# Fitting a helical minibinder to Cmr5

The site on Cmr5, a CRISPR type III-B/RAMP module-associated protein, poses a problem of mixed chemistry. Aromatic rings and a methionine offer a hydrophobic surface, but they lie among lysines, arginines and acidic side chains. A binder has to cover the oily patch while leaving each nearby charge with a partner or with access to water.

Target sequence: MKSETTILKGIEQGRAKFAYDKVMEAKTQLKEKAPNYKQYAKKIPAMIKTNGLGATLVFMGSKAKDKNGNETAYGVLLNHIFEWLKKDSKPLYGDVANLESSTDLPGYVVSLASPQYRAMTLEVLAFVNWVRRFADGMIEGETSDGD

Starting binder, 67 residues: VMEEELKAMKRELRKIMRRLLRLFKMLENAGGDDELKEALVEQFDEAIEAYLVLEEEIDALEAEIAQ

Folding the sequences together gives this model.
């Protein structure tokens, strides 16, 4: 795997590549609801800045399933954040790899010490911004006015 | 004047995004051609850096205009 020779230079590349792949997955999984994923990715950075990471993740988890138990765009986006945090574990929040499900992420995050919470907040923002950028470039169609 | 510059910068940002999407598409179609993949990765790194630099400049100009 060539990532070792480009890790110092390629951290942003790795984040962007992962986000691209997840937007492709979201298009396939969500189909006609993919515009909701795009809209939510555009809203999440502001929600984190206004309400904090923990509250934002709790909200996404509360919306993760529809009435039929099917995964919503919020649930899919929450899963993608979780997968990224697990894949690229940092020393400050490596315990994420021990979580069984994305539904465990909000509780884990609210238990973090302030430096770890801040570091994870910055990483989630960096990742979701790439999801936003690619979703905007790759997902066509309109959503209803901002949920 | 600043608003015209902002519009030009945003048009350039969209061009970089189209370049990124094209590079990803080419990477998906590269199959097992490791030399092509390495060349695409280098171009991808350059486009990512250009995107982030320009986006930051756009954000700074927008903040200045809002003042």
């Amino acid at each position: 795997m060539k990532s070792e020779t480009t890790i110092l230079k390629g951290i942003e590349q790795g984040r962007a590549k992962f986000a691209y792949d997840k937007v492709m997955e979201a298009k396939t999984q969500l189909k006609e609801k993919a515009p909701n994923y795009k809209q939510y990715a555009k809203k999440i950075p502001a929600m984190i800045k206004t309400n904090g990471l923990g509250a934002t993740l709790v909200f996404m988890g509360s919306k993760a399933k529809d009435k039929n138990g099917n995964e919503t765009a919020y649930g899919v986006l929450l899963n993608h954040i979780f997968e990224w945090l697990k894949k690229d574990s940092k020393p400050l929040y490596g315990d994420v790899a021990n979580l069984e499900s994305s539904t465990d992420l909000p509780g884990y995050v609210v238990s973090l010490a302030s430096p770890q919470y801040r570091a994870m907040t910055l990483e989630v923002l960096a990742f979701v911004n790439w999801v936003r950028r690619f979703a905007d470039g790759m997902i066509e169609g309109e959503t209803s006015d901002g949920d | 004047v600043m608003e015209e510059e902002l519009k030009a910068m945003k048009r350039e940002l969209r061009k970089i995004m189209r370049r990124l999407l094209r590079l990803f598409k080419m990477l998906e179609n590269a199959g097992g051609d490791d030399e092509l993949k390495e060349a695409l990765v280098e171009q991808f790194d350059e486009a990512i850096e250009a995107y982030l630099v320009l986006e930051e400049e756009i954000d700074a100009l927008e903040a200045e205009i809002a003042q």

Nothing here has been measured: all structures and outcomes are computed predictions.

The starting binder meets the site with two helices. On helix 1, M17, L21 and F24 gather around target F134, and E28 hydrogen-bonds to target Y20. On helix 2, I48, Y51 and L52 surround target W130, D45 touches target Q13, and E55 forms salt bridges with target R132 and R133. Each trial makes one replacement in the best binder so far, called the template, and is compared with it.

## The aromatic patch around target W130 and F134

The predicted affinity conferred by Y51->S trails that of the template by a wide margin. On helix 2, Y51 lies against target W130 and R133, and with serine the binder has no reliable placement. Serine is probably too short to replace the surface that the ring offers these two large side chains.

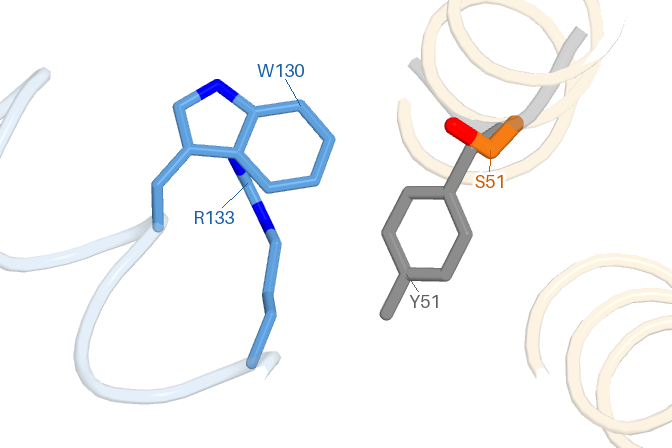
Y51->S is laid onto the earlier design's pose, with the old side chain in gray, the new one in orange, and target W130 and R133 in blue. Dashes in these pictures mark polar contacts in a single prediction; a bond that most other predictions lack is treated as absent in the text.

Should F24->W be adopted, the target is expected to be held more weakly. F24, on helix 1, fits among target K17, Y20 and F134, whereas the tryptophan variant cannot be positioned with confidence. Both residues are aromatic, so the size or shape of the double ring is the likelier difficulty.

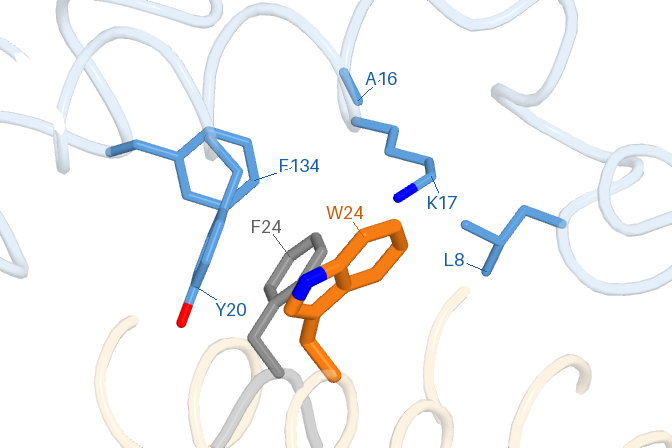
F24->W is shown with target L8, A16, K17, Y20 and F134.

Following I48->E, the target is predicted to be bound worse than by the template. I48 rests on target W130 from helix 2, and glutamate leaves the binding arrangement uncertain. A carboxylate would have to shed water to cover the ring, a plausible cost that isoleucine avoids.

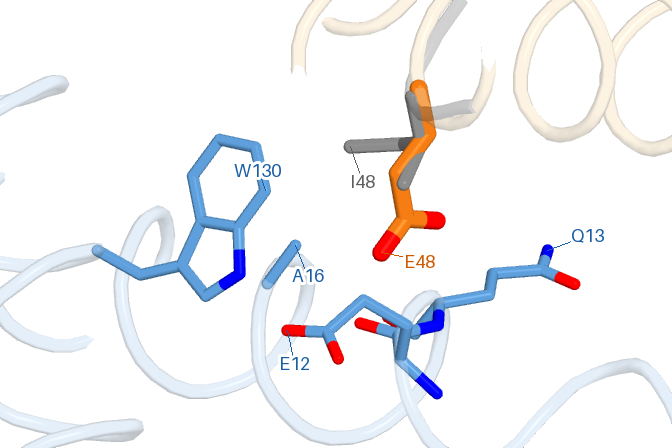
I48->E is laid onto the earlier design's pose beside target E12, Q13, A16 and W130.

From what the model says, Y51->W likely has little effect on binding. Tryptophan keeps the contacts with target W130 and R133, suggesting that either ring can serve here. Elsewhere, binder E28 loses its hydrogen bond to target Y20, and binder D45 leaves target Q13. The template keeps tyrosine.

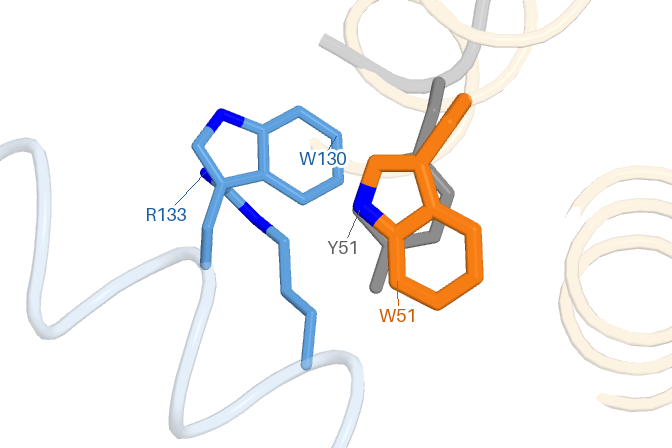
Y51->W is shown with target W130 and R133.

The computed affinity conferred by L52->F falls far short of the template's. L52, on helix 2, sits against target E12 and W130, and no dependable complex emerges with phenylalanine. The position stays hydrophobic, so the inference is that a broad, rigid ring fits poorly in the space leucine occupies.

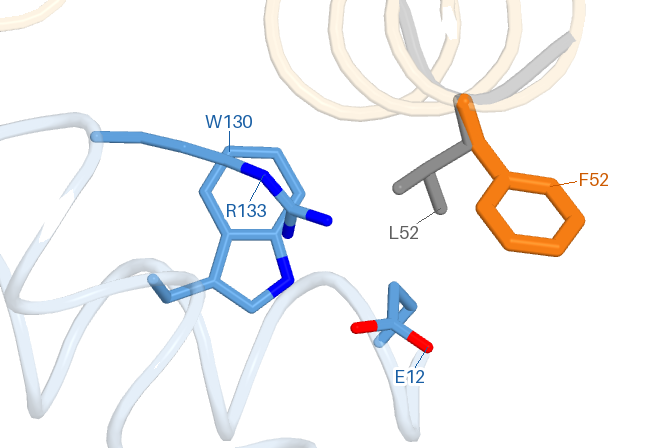
L52->F is laid onto the earlier design's pose beside target E12, W130 and R133.

Should L21->I be adopted, the target is predicted to be held more tightly. Leucine at this helix 1 position touches target Y20, F134 and M138, while isoleucine keeps only the latter two. Branching nearer the backbone may suit that hydrophobic surface, although the contacts alone do not explain the gain. I21 enters the template.

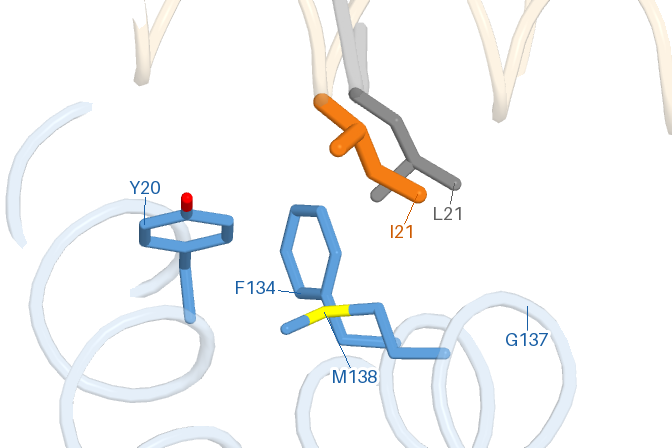
L21->I is shown with target Y20, F134, G137 and M138.

## Target Q13 and the neighboring hydrophobic surface

Following V41->M, the modelled binding is worse than the template's. V41, on helix 2, only grazes target Q13, and methionine makes no lasting contact despite its greater reach. The longer chain may add flexibility without finding a surface to settle on.

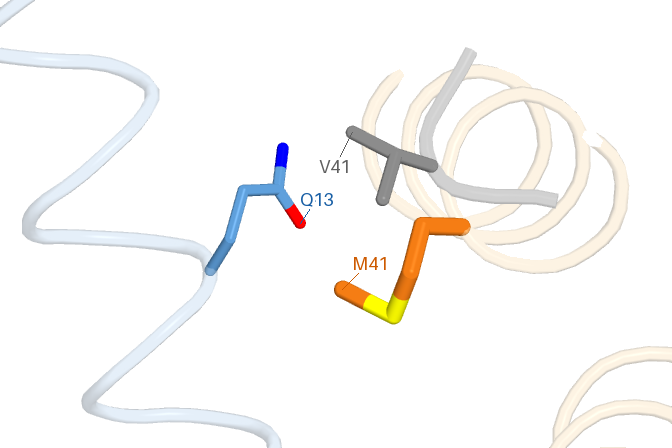
V41->M is shown with target Q13.

From what the model says, L20->I likely diminishes binding. On helix 1, leucine touches target W130, whereas isoleucine meets target F134 instead, so the tryptophan contact may be the more useful one. The same exchange helps at binder position 21, which shows how local a preference for side-chain shape can be.

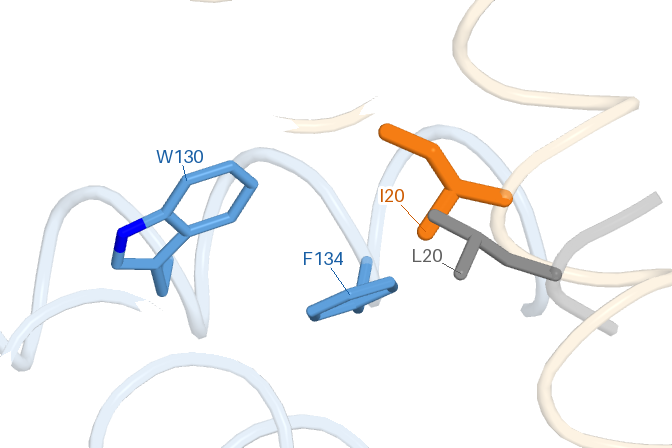
L20->I is shown with target W130 and F134.

The predicted affinity conferred by L52->Y is far below that of the template. Leucine's fit against target E12 and W130 again gives way to an uncertain complex. Since phenylalanine fares similarly, the ring is a more likely cause than tyrosine's hydroxyl.

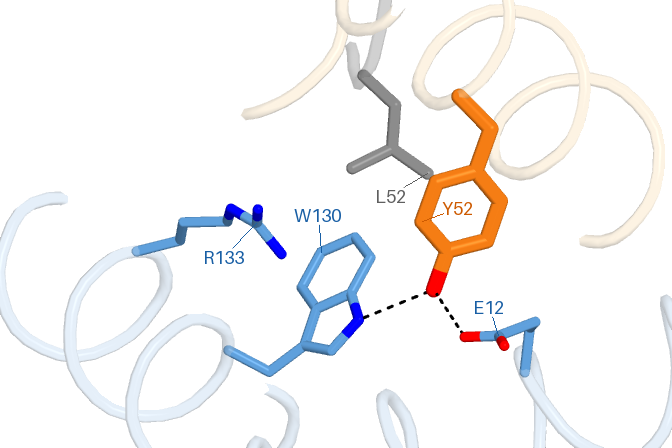
L52->Y is shown with target E12, W130 and R133.

Should M17->W be adopted, the target is expected to be held much more weakly. M17 reaches from helix 1 to target R133 and F134, and the variant finds no convincing position on the target. Methionine can bend to follow a surface, which tryptophan's bulky ring system probably cannot do here.

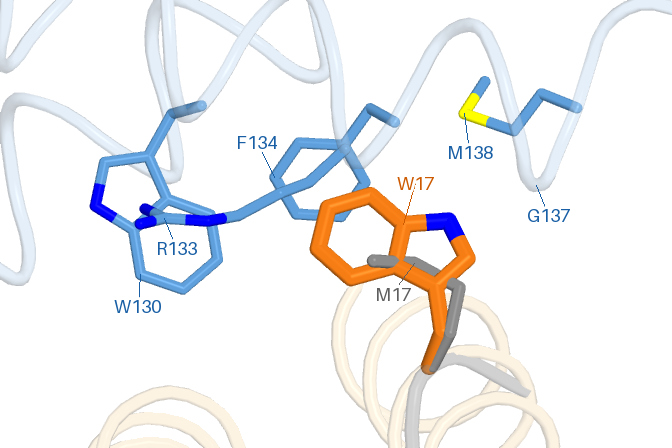
M17->W is laid onto the earlier design's pose beside target W130, R133, F134, G137 and M138.

Following F44->L, the target is predicted to be bound far better than by the template. Both side chains lie against target Q13 from helix 2, so no new partner accounts for the large gain. One possibility is that the smaller leucine lets the helix seat more comfortably. L44 joins I21 in the template.

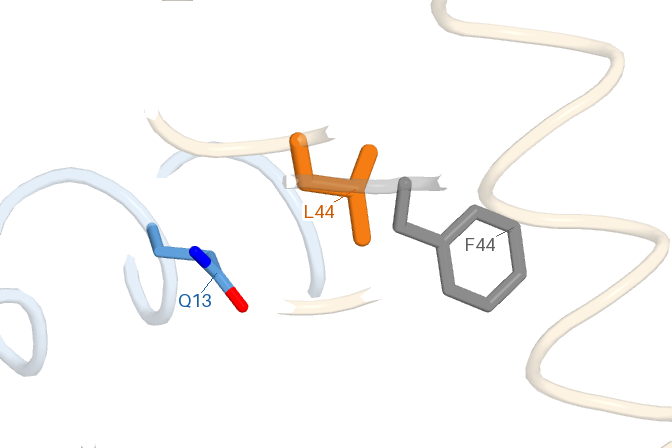
F44->L is shown with target Q13.

## The charged rim near target K9, K17 and D21

From what the model says, E28->N likely enhances binding. In the current template, E28 on helix 1 brings its negative charge close to target D21. Asparagine is neutral and hydrogen-bonds to both K17 and D21 of the target, while binder L27 gains a contact with target K17. Relief of repulsion and an amide that can both donate and accept hydrogen bonds probably contribute together. N28 is carried forward.

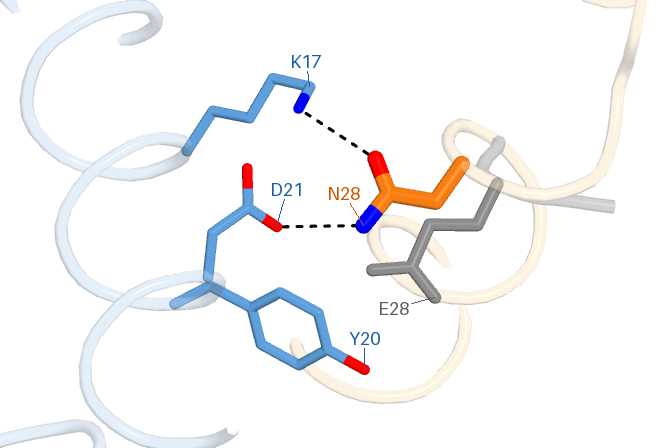
E28->N is shown with target K17, Y20 and D21.

The computed affinity conferred by E42->D roughly equals that of the template. E42, on helix 2, lies along target K9 and forms a salt bridge with it, while the shorter aspartate has no persistent partner. The ion pair seems to add little, as is common where water competes for the charges. E42 stays.

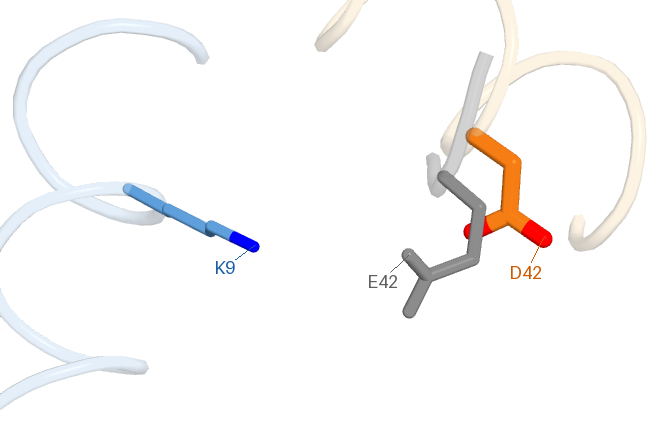
E42->D is shown with target K9.

Should E46->V be adopted, the target is predicted to be held about as tightly. Neither residue at this helix 2 position makes sustained contact with the target, which may be why trading a charge for a hydrophobic group matters so little. The template is unchanged.

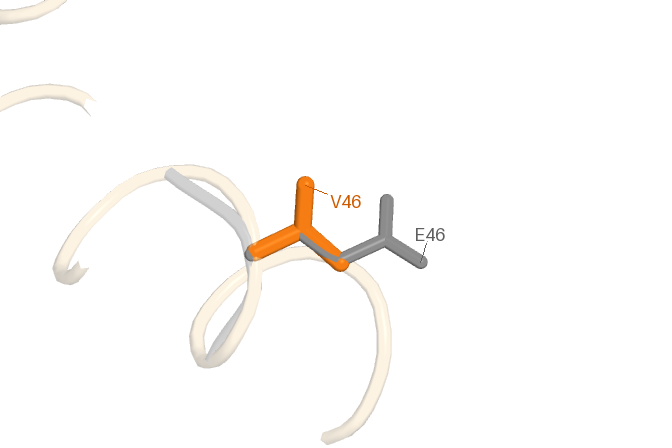
E46->V is shown with no target residue near enough to be drawn.

Following K37->M, the target is expected to be bound about as well as by the template. K37, on helix 2, just brushes target I7, and methionine does not turn that proximity into stable hydrophobic packing. Lysine is retained.

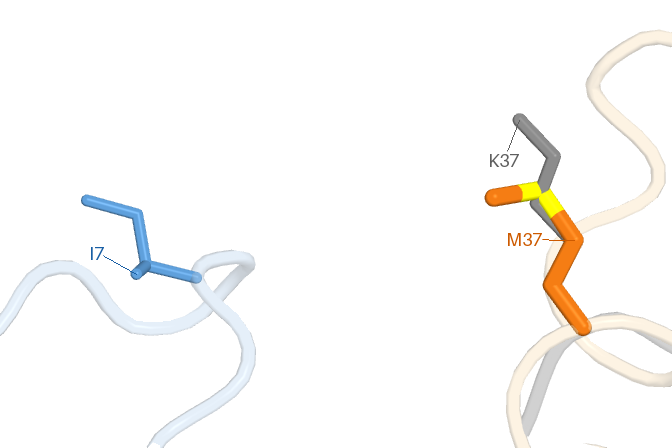
K37->M is shown with target I7.

## The target surface from K9 to Y20, and beside W130

From what the model says, I48->Y likely diminishes binding greatly. I48 now touches target Q13 and W130, and tyrosine keeps the latter while trading Q13 for target A16. Binder L20 also loses target W130, binder V41 loses a backbone hydrogen bond to target Q13, and binder E42 loses its salt bridge to target K9. Losses on both helices suggest that the large ring shifts the whole binder.

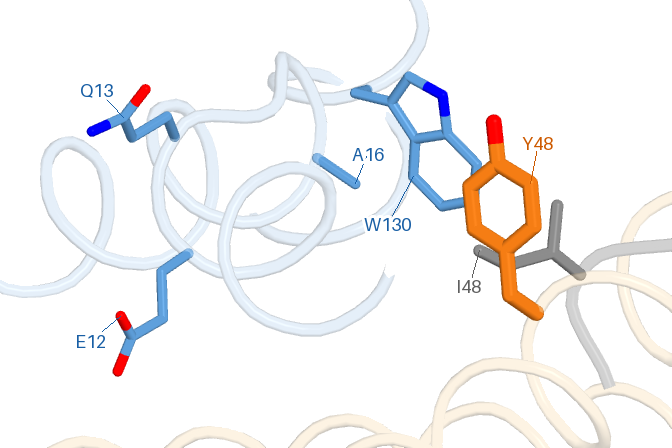
I48->Y is shown with target E12, Q13, A16 and W130.

The predicted affinity conferred by E42->T is about level with the template's. Threonine gives up the salt bridge and only skims target K9. Together with the aspartate result, this suggests that neither glutamate's reach nor its charge is essential here. The replacement is not carried forward.

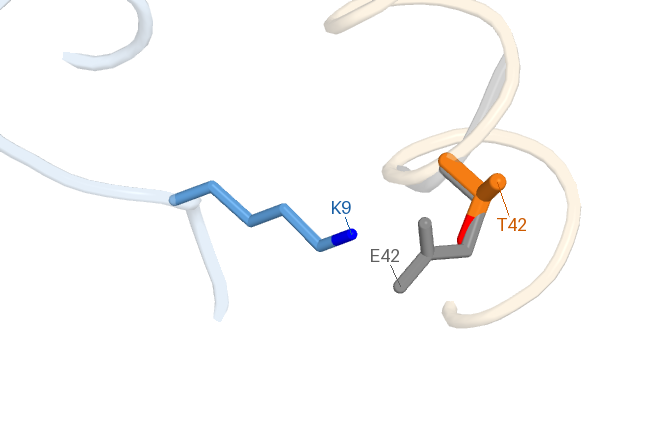
E42->T is shown with target K9.

Should F24->A be adopted, the target is expected to be held about equally tightly. F24 now touches target A16, K17, Y20 and F134, of which alanine keeps K17 and Y20. Meanwhile, binder L20, I48 and Y51 gain contacts with target F134, A16 and W130, respectively. This repacking may make up for the missing ring. F24 remains in the template.

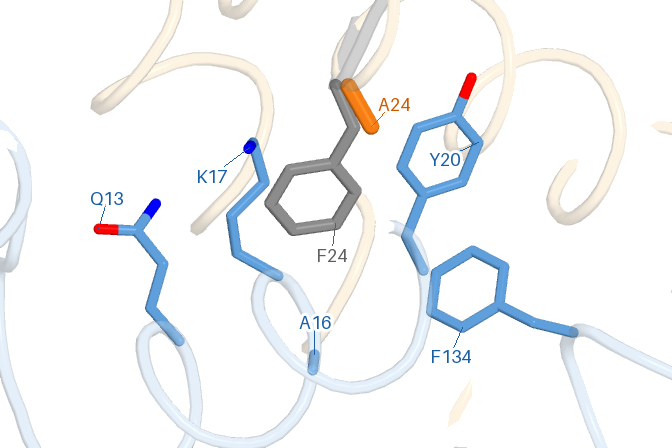
F24->A is shown with target Q13, A16, K17, Y20 and F134.

Following Y51->Q, the target is predicted to be bound worse than by the template. Y51 at this stage rests only on target R133. Glutamine touches both W130 and R133 of the target, and binder E55 adds packing against that arginine, so the contacts do not explain the loss. The serine and tryptophan trials suggest that an aromatic face is what matters, perhaps because it interacts well with arginine's flat, positively charged group.

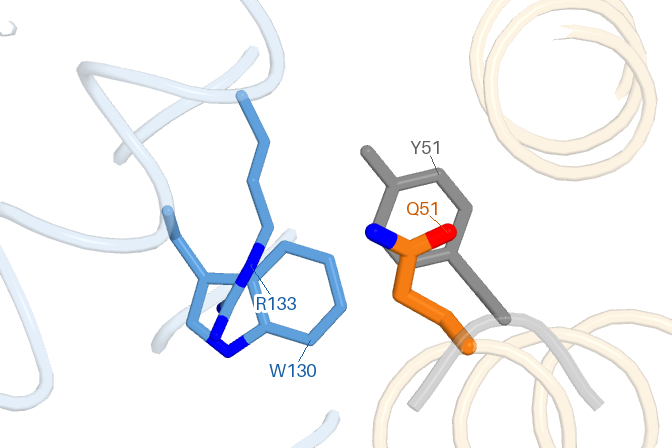
Y51->Q is shown with target W130 and R133.

## The interface as a whole

The best design carries L21->I, F44->L and E28->N. It is predicted to bind far better than the starting binder, and its interface is modelled with confidence.

Final sequence: VMEEELKAMKRELRKIMRRLIRLFKMLNNAGGDDELKEALVEQLDEAIEAYLVLEEEIDALEAEIAQ

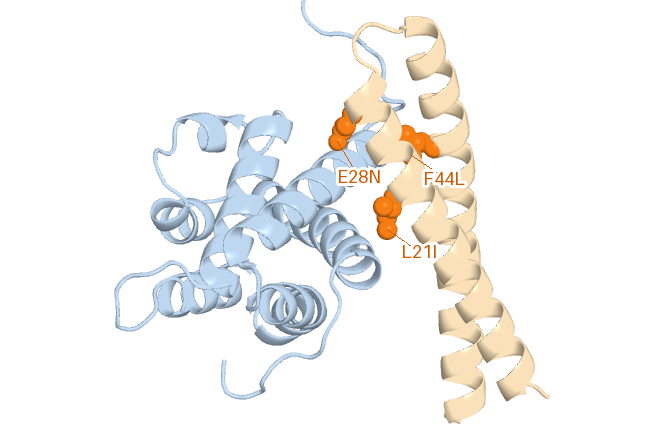
The final complex is shown with the target in pale blue, the binder in pale orange, and the side chains that differ from the start as orange spheres.

Over the target's hydrophobic patch, the predictions favor medium-sized, nonaromatic side chains of particular shapes. Binder L20, I48 and L52 cover target W130, binder M17 lies against target R133 and F134, and binder I21 meets target F134, G137 and M138. Binder position 51 prefers an aromatic ring, either tyrosine or tryptophan, beside target R133. Binder position 24 accepts phenylalanine or alanine.

Toward the target's N-terminal loop, the predictions favor valine over methionine at binder position 41, which in the final complex touches target I7 and K9 and makes a backbone hydrogen bond to target Q13. They strongly favor leucine over phenylalanine at binder position 44. That leucine is not among the final direct contacts, so its benefit may be indirect.

At the rim, they favor a neutral amide at binder position 28, facing target K17 and D21. Binder E55 keeps its salt bridges with target R132 and R133, though no trial tests their worth, and binder positions 37, 42 and 46 tolerate the replacements tried. The binder features that the predictions disfavor are aromatic bulk at 17, 48 and 52, tryptophan at 24, isoleucine at 20, serine or glutamine at 51, and glutamate at 28 or 48.